An exposed phenylalanine marks this site on the target, a GFA family protein from Pseudomonadota. It lies among largely hydrophobic strand residues, with aspartates toward the edges of the patch.

Target sequence: MRYMGGCHCGNIEIEIDGELTAALSCNCSICSKKGALLWAVPHDRLKVRAVEEPARYLFNNHVIVHRFCAKCGMHPYGEDAAEQPGRSAYVNIRCLEEVDLASVPRVEFDGRSIL

Starting design, a 94-residue minibinder: GRIMALLRRLEGLYRAGVAAIEWYKILGRHSKDPEKVERKMREVRVKYERLVDEAVREIRREARRVPRRLGRRVLRRAERIRRELVEYYERELA

Computed backbone of the complex, before any changes:
Amino acid sequence: MRYMGGCHCGNIEIEIDGELTAALSCNCSICSKKGALLWAVPHDRLKVRAVEEPARYLFNNHVIVHRFCAKCGMHPYGEDAAEQPGRSAYVNIRCLEEVDLASVPRVEFDGRSIL
Amino acid sequence: GRIMALLRRLEGLYRAGVAAIEWYKILGRHSKDPEKVERKMREVRVKYERLVDEAVREIRREARRVPRRLGRRVLRRAERIRRELVEYYERELA
């Protein structure tokens, strides 16, 4: 299935090819603040277009890049910092169009303990 | 009806139980403590096998309150879902 989405102002547009079967609710410090519901996909399944390059934020061991729109503040996705085989993207499904969030099972992930 | 809602809930538990393991595998690559990642995955297995067992028992009870053909069909599907989750965990956590 193909999903479209992006930030609020239209600067960042994303397109994902995959099956959305469940979303991650992570308790780590950044996820709890932004309220993201995450969907991990292989990075080559994510296409990003932007008028201005998405801003980047890294913390902890700098292994995940959090991408956001500097104009409107929305966080459509994140990605593994290392460009190597098995690279993942982490889509914030709140930024996807036509997704009934109530219908998507949520999985609690103890990121605070693991990361 | 109610039996179909119970089945949909069970299907959601299956998807969540699989997704949780997949997430620990993906994000666990970044952990400094691989033993803790494995412990968390075992906790996921214990949790979801219990929740799925409870959901199947609830479906079995409800199957007695619907037409026999429907109840048997839904219960067979429910038991298949439970088996598939157990087989998934045996394969991925072995």
């Amino acid at each position: 299935m193909r999903y479209m989405g992006g930030c609020h102002c239209g600067n960042i547009e994303i397109e994902i090819d995959g099956e959305l079967t469940a979303a991650l609710s992570c308790n780590c410090s950044i996820c709890s603040k932004k309220g993201a519901l995450l969907w991990a996909v292989p990075h080559d399944r994510l296409k990003v277009r932007a008028v201005e390059e998405p801003a980047r934020y890294l913390f902890n061991n700098h292994v995940i890049v959090h991408r956001f729109c500097a104009k409107c503040g929305m966080h459509p996705y994140g990605e593994d910092a290392a460009e190597q085989p098995g690279r993942s993207a982490y889509v914030n499904i709140r930024c996807l169009e036509e997704v009934d969030l109530a219908s998507v099972p949520r999985v609690e992930f103890d990121g605070r303990s693991i990361l | 009806g109610r039996i179909m809602a119970l089945l949909r809930r069970l299907e959601g538990l299956y998807r969540a139980g699989v997704a949780a393991i997949e997430w620990y595998k993906i994000l666990g690559r970044h952990s400094k403590d691989p033993e803790k990642v494995e412990r968390k995955m075992r906790e996921v297995r214990v949790k979801y096998e219990r929740l799925v067992d409870e959901a199947v028992r609830e479906i079995r009870r409800e199957a007695r309150r619907v037409p026999r053909r429907l109840g048997r069909r839904v219960l067979r599907r429910a038991e298949r879902i439970r088996r598939e989750l157990v087989e998934y965990y045996e394969r991925e956590l072995a």

All structures and outcomes here are computed predictions, not laboratory measurements.

The phenylalanine, target F109, meets W23, Y24 and L27 of the binder's first helix. Farther along that helix, R29 and H30 engage target D80, while the second helix lies against the target loop carrying D110, S113 and I114. Each mutant is made from, and compared with, the best design so far, called the reference.

The first mutant changes K to A at position 40 in the second helix, where the lysine forms a salt bridge with target D110. Predicted affinity is about the same, and the edit is not kept. The alanine only grazes target I114. The salt bridge may contribute little, as is common for ion pairs that compete with water.

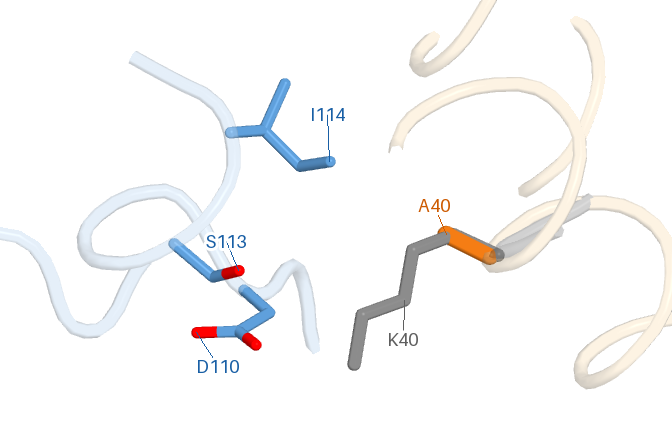
K to A at position 40 near target D110 and I114, with the old side chain gray, the new one orange and target residues blue. Each close-up shows one of several predicted models, with close polar atoms joined by dashes; the text goes by what most predictions agree on, which may be fewer bonds.

The next mutant combines L to A at position 27, which rests against target Y90 and F109, with K to E at position 32, a loop residue that brushes target N61. It is predicted to bind about as tightly as the reference, which stands. A27 keeps F109 but loses Y90, and binder S31 no longer nestles against target I114. Leucine's bulk seems dispensable here.

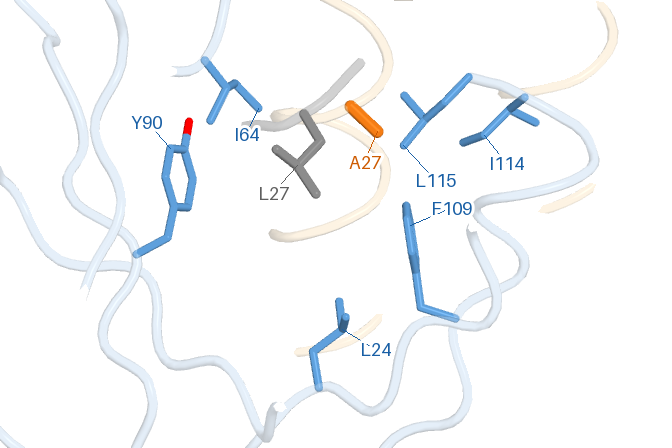
L to A at position 27, beside target Y90 and F109.

In the first helix, I to L at position 26 accompanies G to A at position 28. The isoleucine leans on target Y90, and the glycine skims target I114. Predicted binding is essentially unchanged, so neither edit is retained. L26 lightly touches target A40, S88 and Y90, while A28 makes no lasting contact, suggesting that a snug fit matters little at either position.

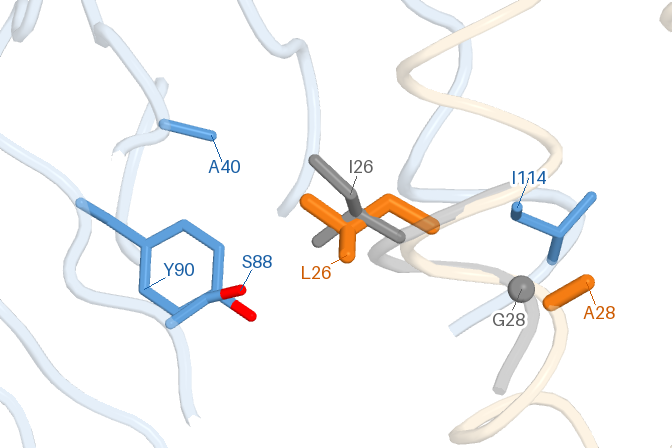
I to L at position 26 and G to A at position 28, with target Y90 and I114.

Another mutant carries Y to F at position 24 and L to K at position 27. The tyrosine contacts target F109 and I114 and hydrogen-bonds to the D110 backbone, while the leucine meets target Y90 and F109. Predicted affinity is lower, and the edits are dropped. The binder cannot be placed reliably, so its new contacts are unknown. Losing the hydroxyl, introducing a charge among hydrophobic residues, or both could be responsible.

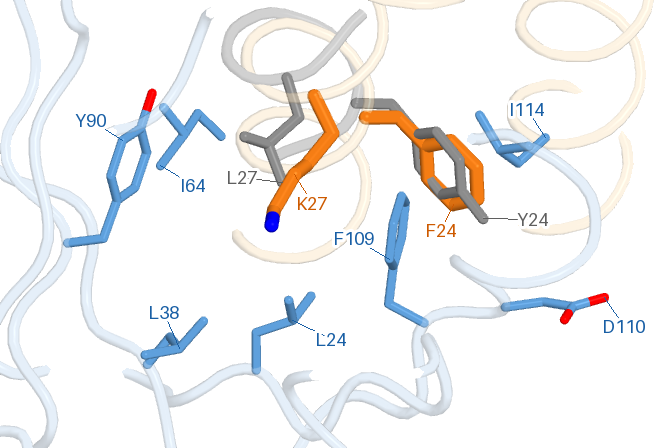
Y to F at position 24 and L to K at position 27, with target Y90, F109 and D110.

G to M at position 12, a first-helix site just within reach of target P105, is paired with K to Y at position 40, the salt-bridge partner of target D110. The prediction hardly moves, and the reference stays. M12 settles against P105, and Y40 hydrogen-bonds to D110 and touches target I114, but these contacts bring no evident benefit.

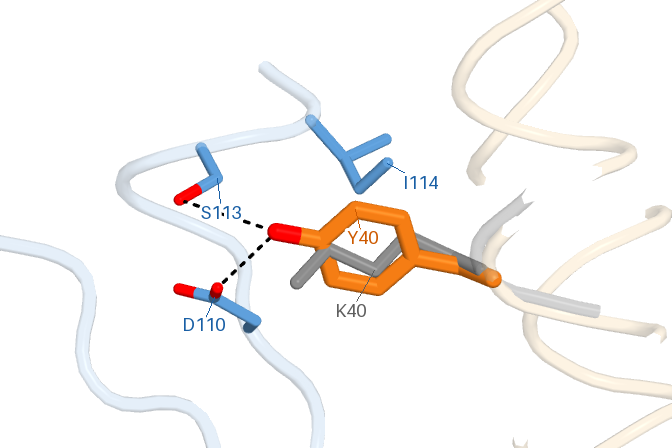
K to Y at position 40, near target D110 and I114.

A to R at position 16 replaces a first-helix alanine in faint contact with target V107. There is no clear predicted gain or loss, and the edit is set aside. The arginine lies along target P105, R106 and V107, so there appears to be room for a long, flexible side chain.

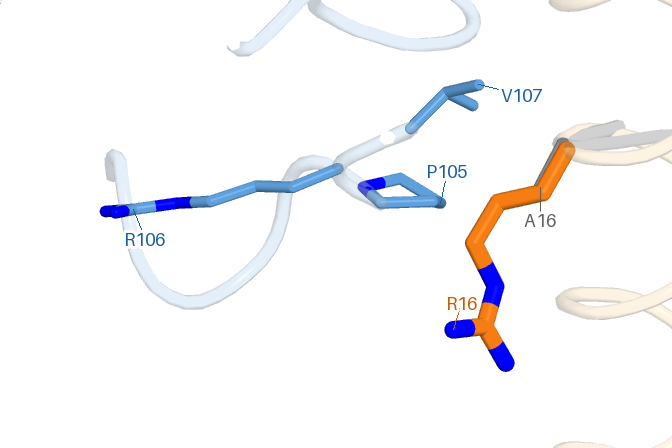
A to R at position 16, alongside target P105, R106 and V107.

One residue earlier, R to K at position 15 exchanges a side chain that grazes target T21 and P105. Predicted affinity holds level, leaving the reference in place. The lysine brushes target T21 and A22, and the swap probably matters little because both residues are positive and only loosely engaged.

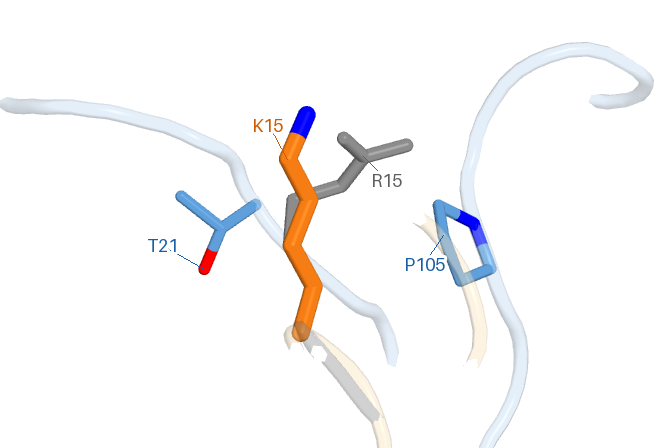
R to K at position 15, near target T21 and P105.

G to Y at position 12 puts a ring where glycine scarcely reaches target P105. This mutant is predicted to bind much like the reference and is not adopted. Both Y12 and binder R15 now rest on P105. As with methionine, covering this proline seems to add little.

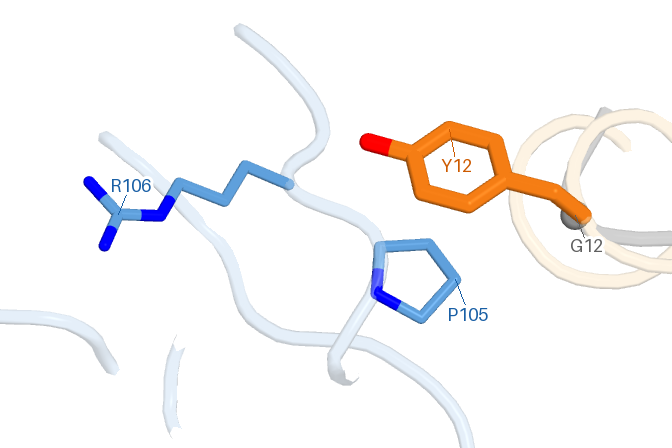
G to Y at position 12, near target P105 and R106.

I to L at position 26 returns, now with K to M at position 40. The original residues contact target Y90 and D110, respectively. Modelled affinity is similar, and the reference is unchanged. L26 sits against target S88 and Y90, while M40 only skims target D110 and I114. Binder R29 loses its hydrogen bond to the target G86 backbone, and H30 its bond to target D80, at no apparent net cost.

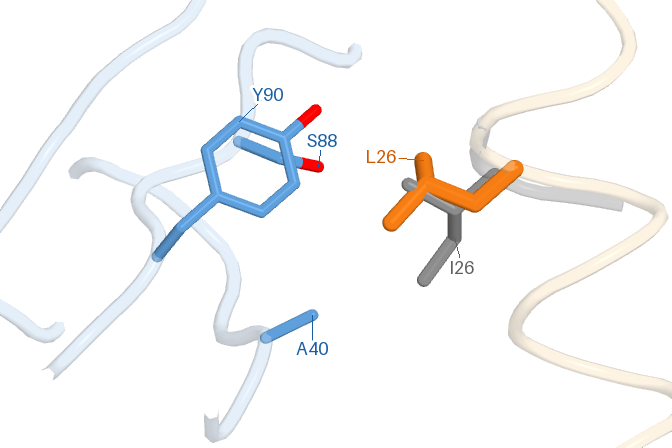
I to L at position 26, beside target A40, S88 and Y90.

A to T at position 16 and A to G at position 20 alter first-helix alanines that both lightly touch target V107. Predicted binding stays about even, and neither edit goes forward. T16 fits against target P105 and V107, while G20 remains marginal. Added contact might offset glycine's poor helix propensity, or both edits may simply be neutral.

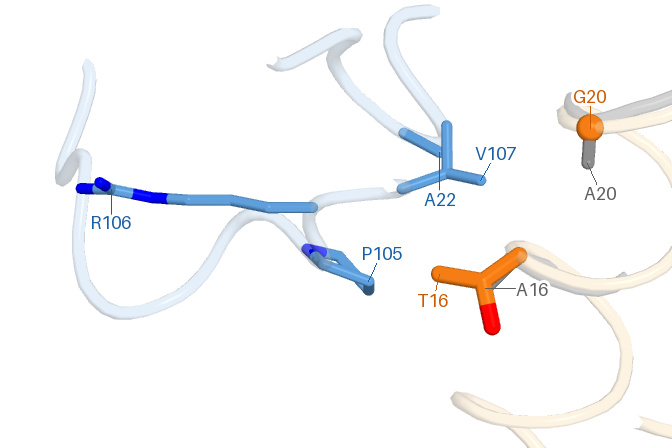
A to T at position 16 and A to G at position 20, with target P105 and V107.

The following mutant joins R to Y at position 15 with W to F at position 23. The arginine brushes target T21 and P105, and the tryptophan lies among target L24, L38, W39, A40 and F109. Predicted affinity is higher, and this becomes the reference. Y15 rests against T21, while F23 retains the tryptophan's partners except L38. The smaller ring may suit the hydrophobic patch, or the tyrosine may cover T21 better, but the two effects cannot be separated.

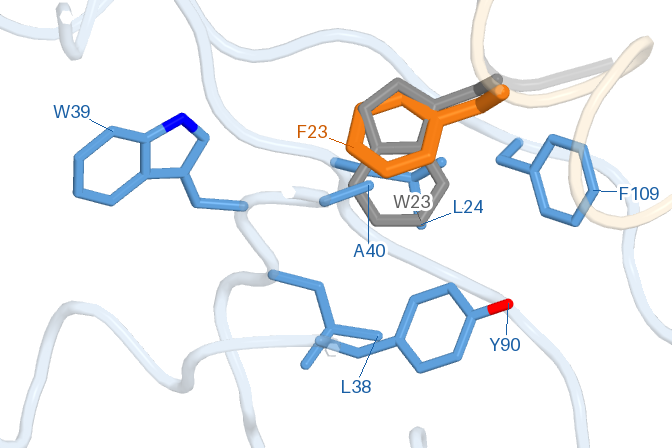
W to F at position 23, among target L24, L38, W39, A40 and F109.

L to M at position 27 changes only the leucine lying against target Y90 and F109. The mutant is predicted to bind more tightly and takes over as the reference. M27 keeps both aromatic partners and also reaches target I64 and L115, while binder F23 trades target W39 for L38 and Y90. Methionine's flexible, unbranched chain probably fills hydrophobic space that neither leucine nor alanine reaches.

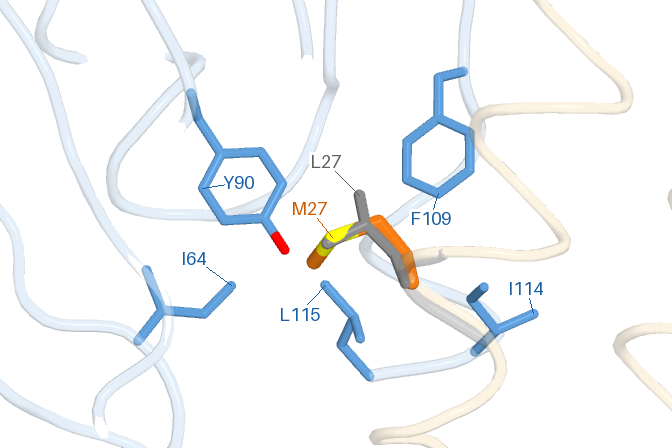
L to M at position 27, among target I64, Y90, F109 and L115.

H to Y at position 30 comes with Y to F at position 48. The histidine, late in the first helix, contacts target V63 and I64 and hydrogen-bonds to D80, and the second-helix tyrosine leans on target V107. The result is a predicted gain, and both edits enter the reference. Y30 preserves the histidine's interactions and also presses against D80, while F48 stays on V107. Binder A16 closes onto V107, and R29 gains a hydrogen bond to target Y90. The larger ring at position 30 may fit more fully, though position 48 could contribute.

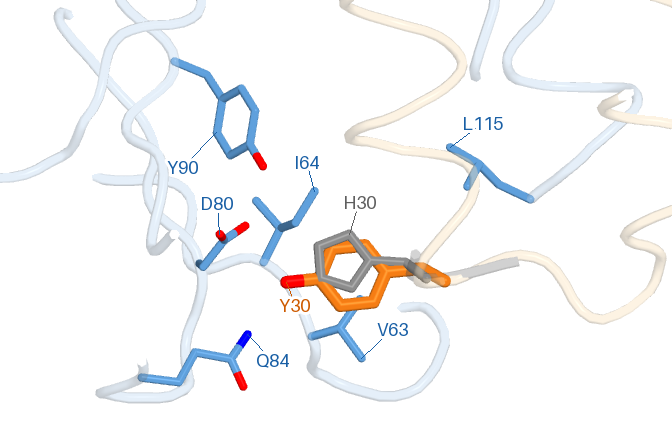
H to Y at position 30, near target V63, I64, D80 and Y90.

Y to N at position 15 and A to W at position 16 replace neighbours that rest on target T21 and V107, respectively. Predicted affinity is far lower, and both edits are discarded. N15 still meets T21, but W16 contacts target P105 and hydrogen-bonds to the R106 backbone in place of touching V107. Binder F23, K40 and F48 lose their packing against target L38, D110 and V107, respectively. Since position 16 tolerates arginine and threonine in earlier mutants, rigid bulk may be prying the interface apart, although removing the ring at position 15 may also matter.

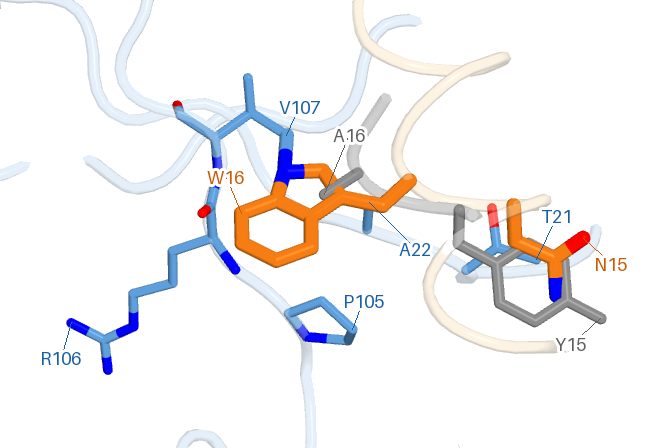
Y to N at position 15 and A to W at position 16, with target T21, P105, R106 and V107.

K to M at position 25 in the first helix and L to E at position 51 in the second affect residues with no persistent target contact. Predicted binding is comparable, and the reference remains. Neither new side chain engages the target, which likely explains the indifference.

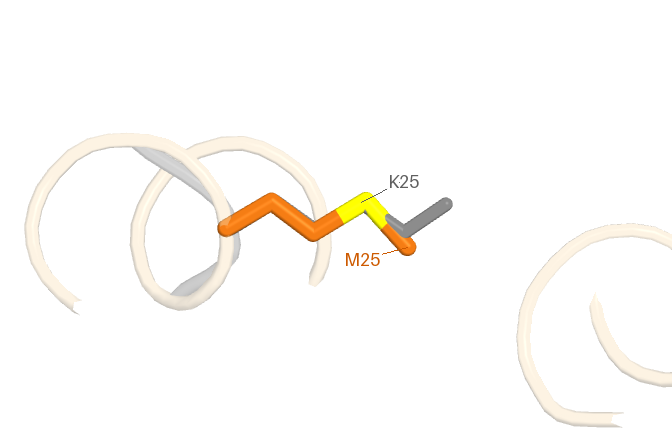
K to M at position 25, with no target residue near enough to draw.

Y to H at position 30 is combined with K to A at position 40. The tyrosine contacts target V63, I64 and D80, and the lysine pairs with target D110. This mutant is predicted to bind more weakly and is not kept. H30 still touches V63 and I64 and hydrogen-bonds to D80, but no longer presses against it. A40 sits clear of the target, and binder R29 loses its bond to target Y90. Because the same alanine edit is neutral in the starting design, losing Y30 is the likelier cause.

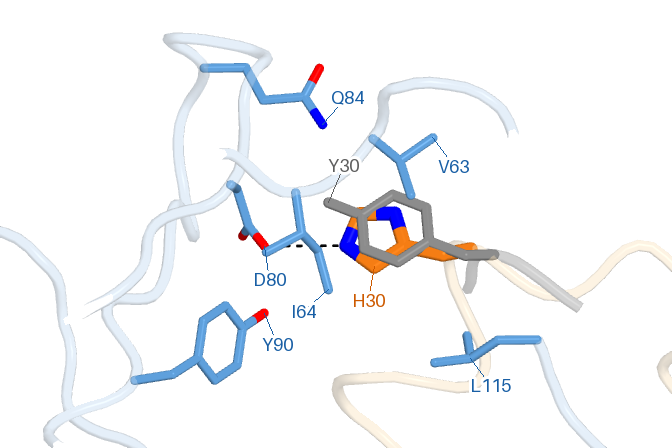
Y to H at position 30, near target V63, I64, D80 and Y90.

The best design overall carries Y15, F23, M27, Y30 and F48, and its predicted affinity is far higher than that of the start, with a confidently modelled interface.

Final sequence: GRIMALLRRLEGLYYAGVAAIEFYKIMGRYSKDPEKVERKMREVRVKFERLVDEAVREIRREARRVPRRLGRRVLRRAERIRRELVEYYERELA

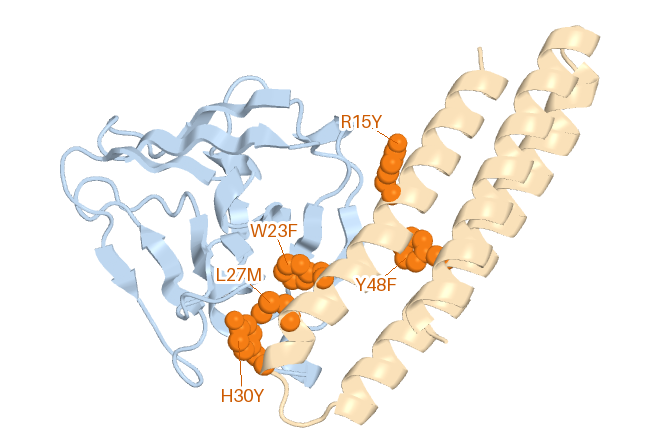
The final complex, with the target pale blue, the binder pale orange and side chains that differ from the start as orange spheres.

The predictions favor a binder helix that presents an aromatic and hydrophobic face to target F109, Y90 and their neighbours. The clearest preference is for flexible, nonpolar methionine at binder position 27, followed by tyrosine at 30, which both contacts and hydrogen-bonds to target D80. Phenylalanine at 23 and tyrosine at 15 are favored as a pair. Binder A16, A20 and F48 cover target V107, though the separate value of F48 is unknown. Binder Y24 and R29 supply polar links to the target D110 backbone and to D80, respectively, while binder S31, K36 and V37 flank target I114.

Extra contact with target P105 earns little in these predictions, and binder positions 12, 26 and 40 appear permissive. The combinations to avoid are lysine at 27 with loss of the hydroxyl at 24 and, above all, tryptophan at 16 with asparagine at 15.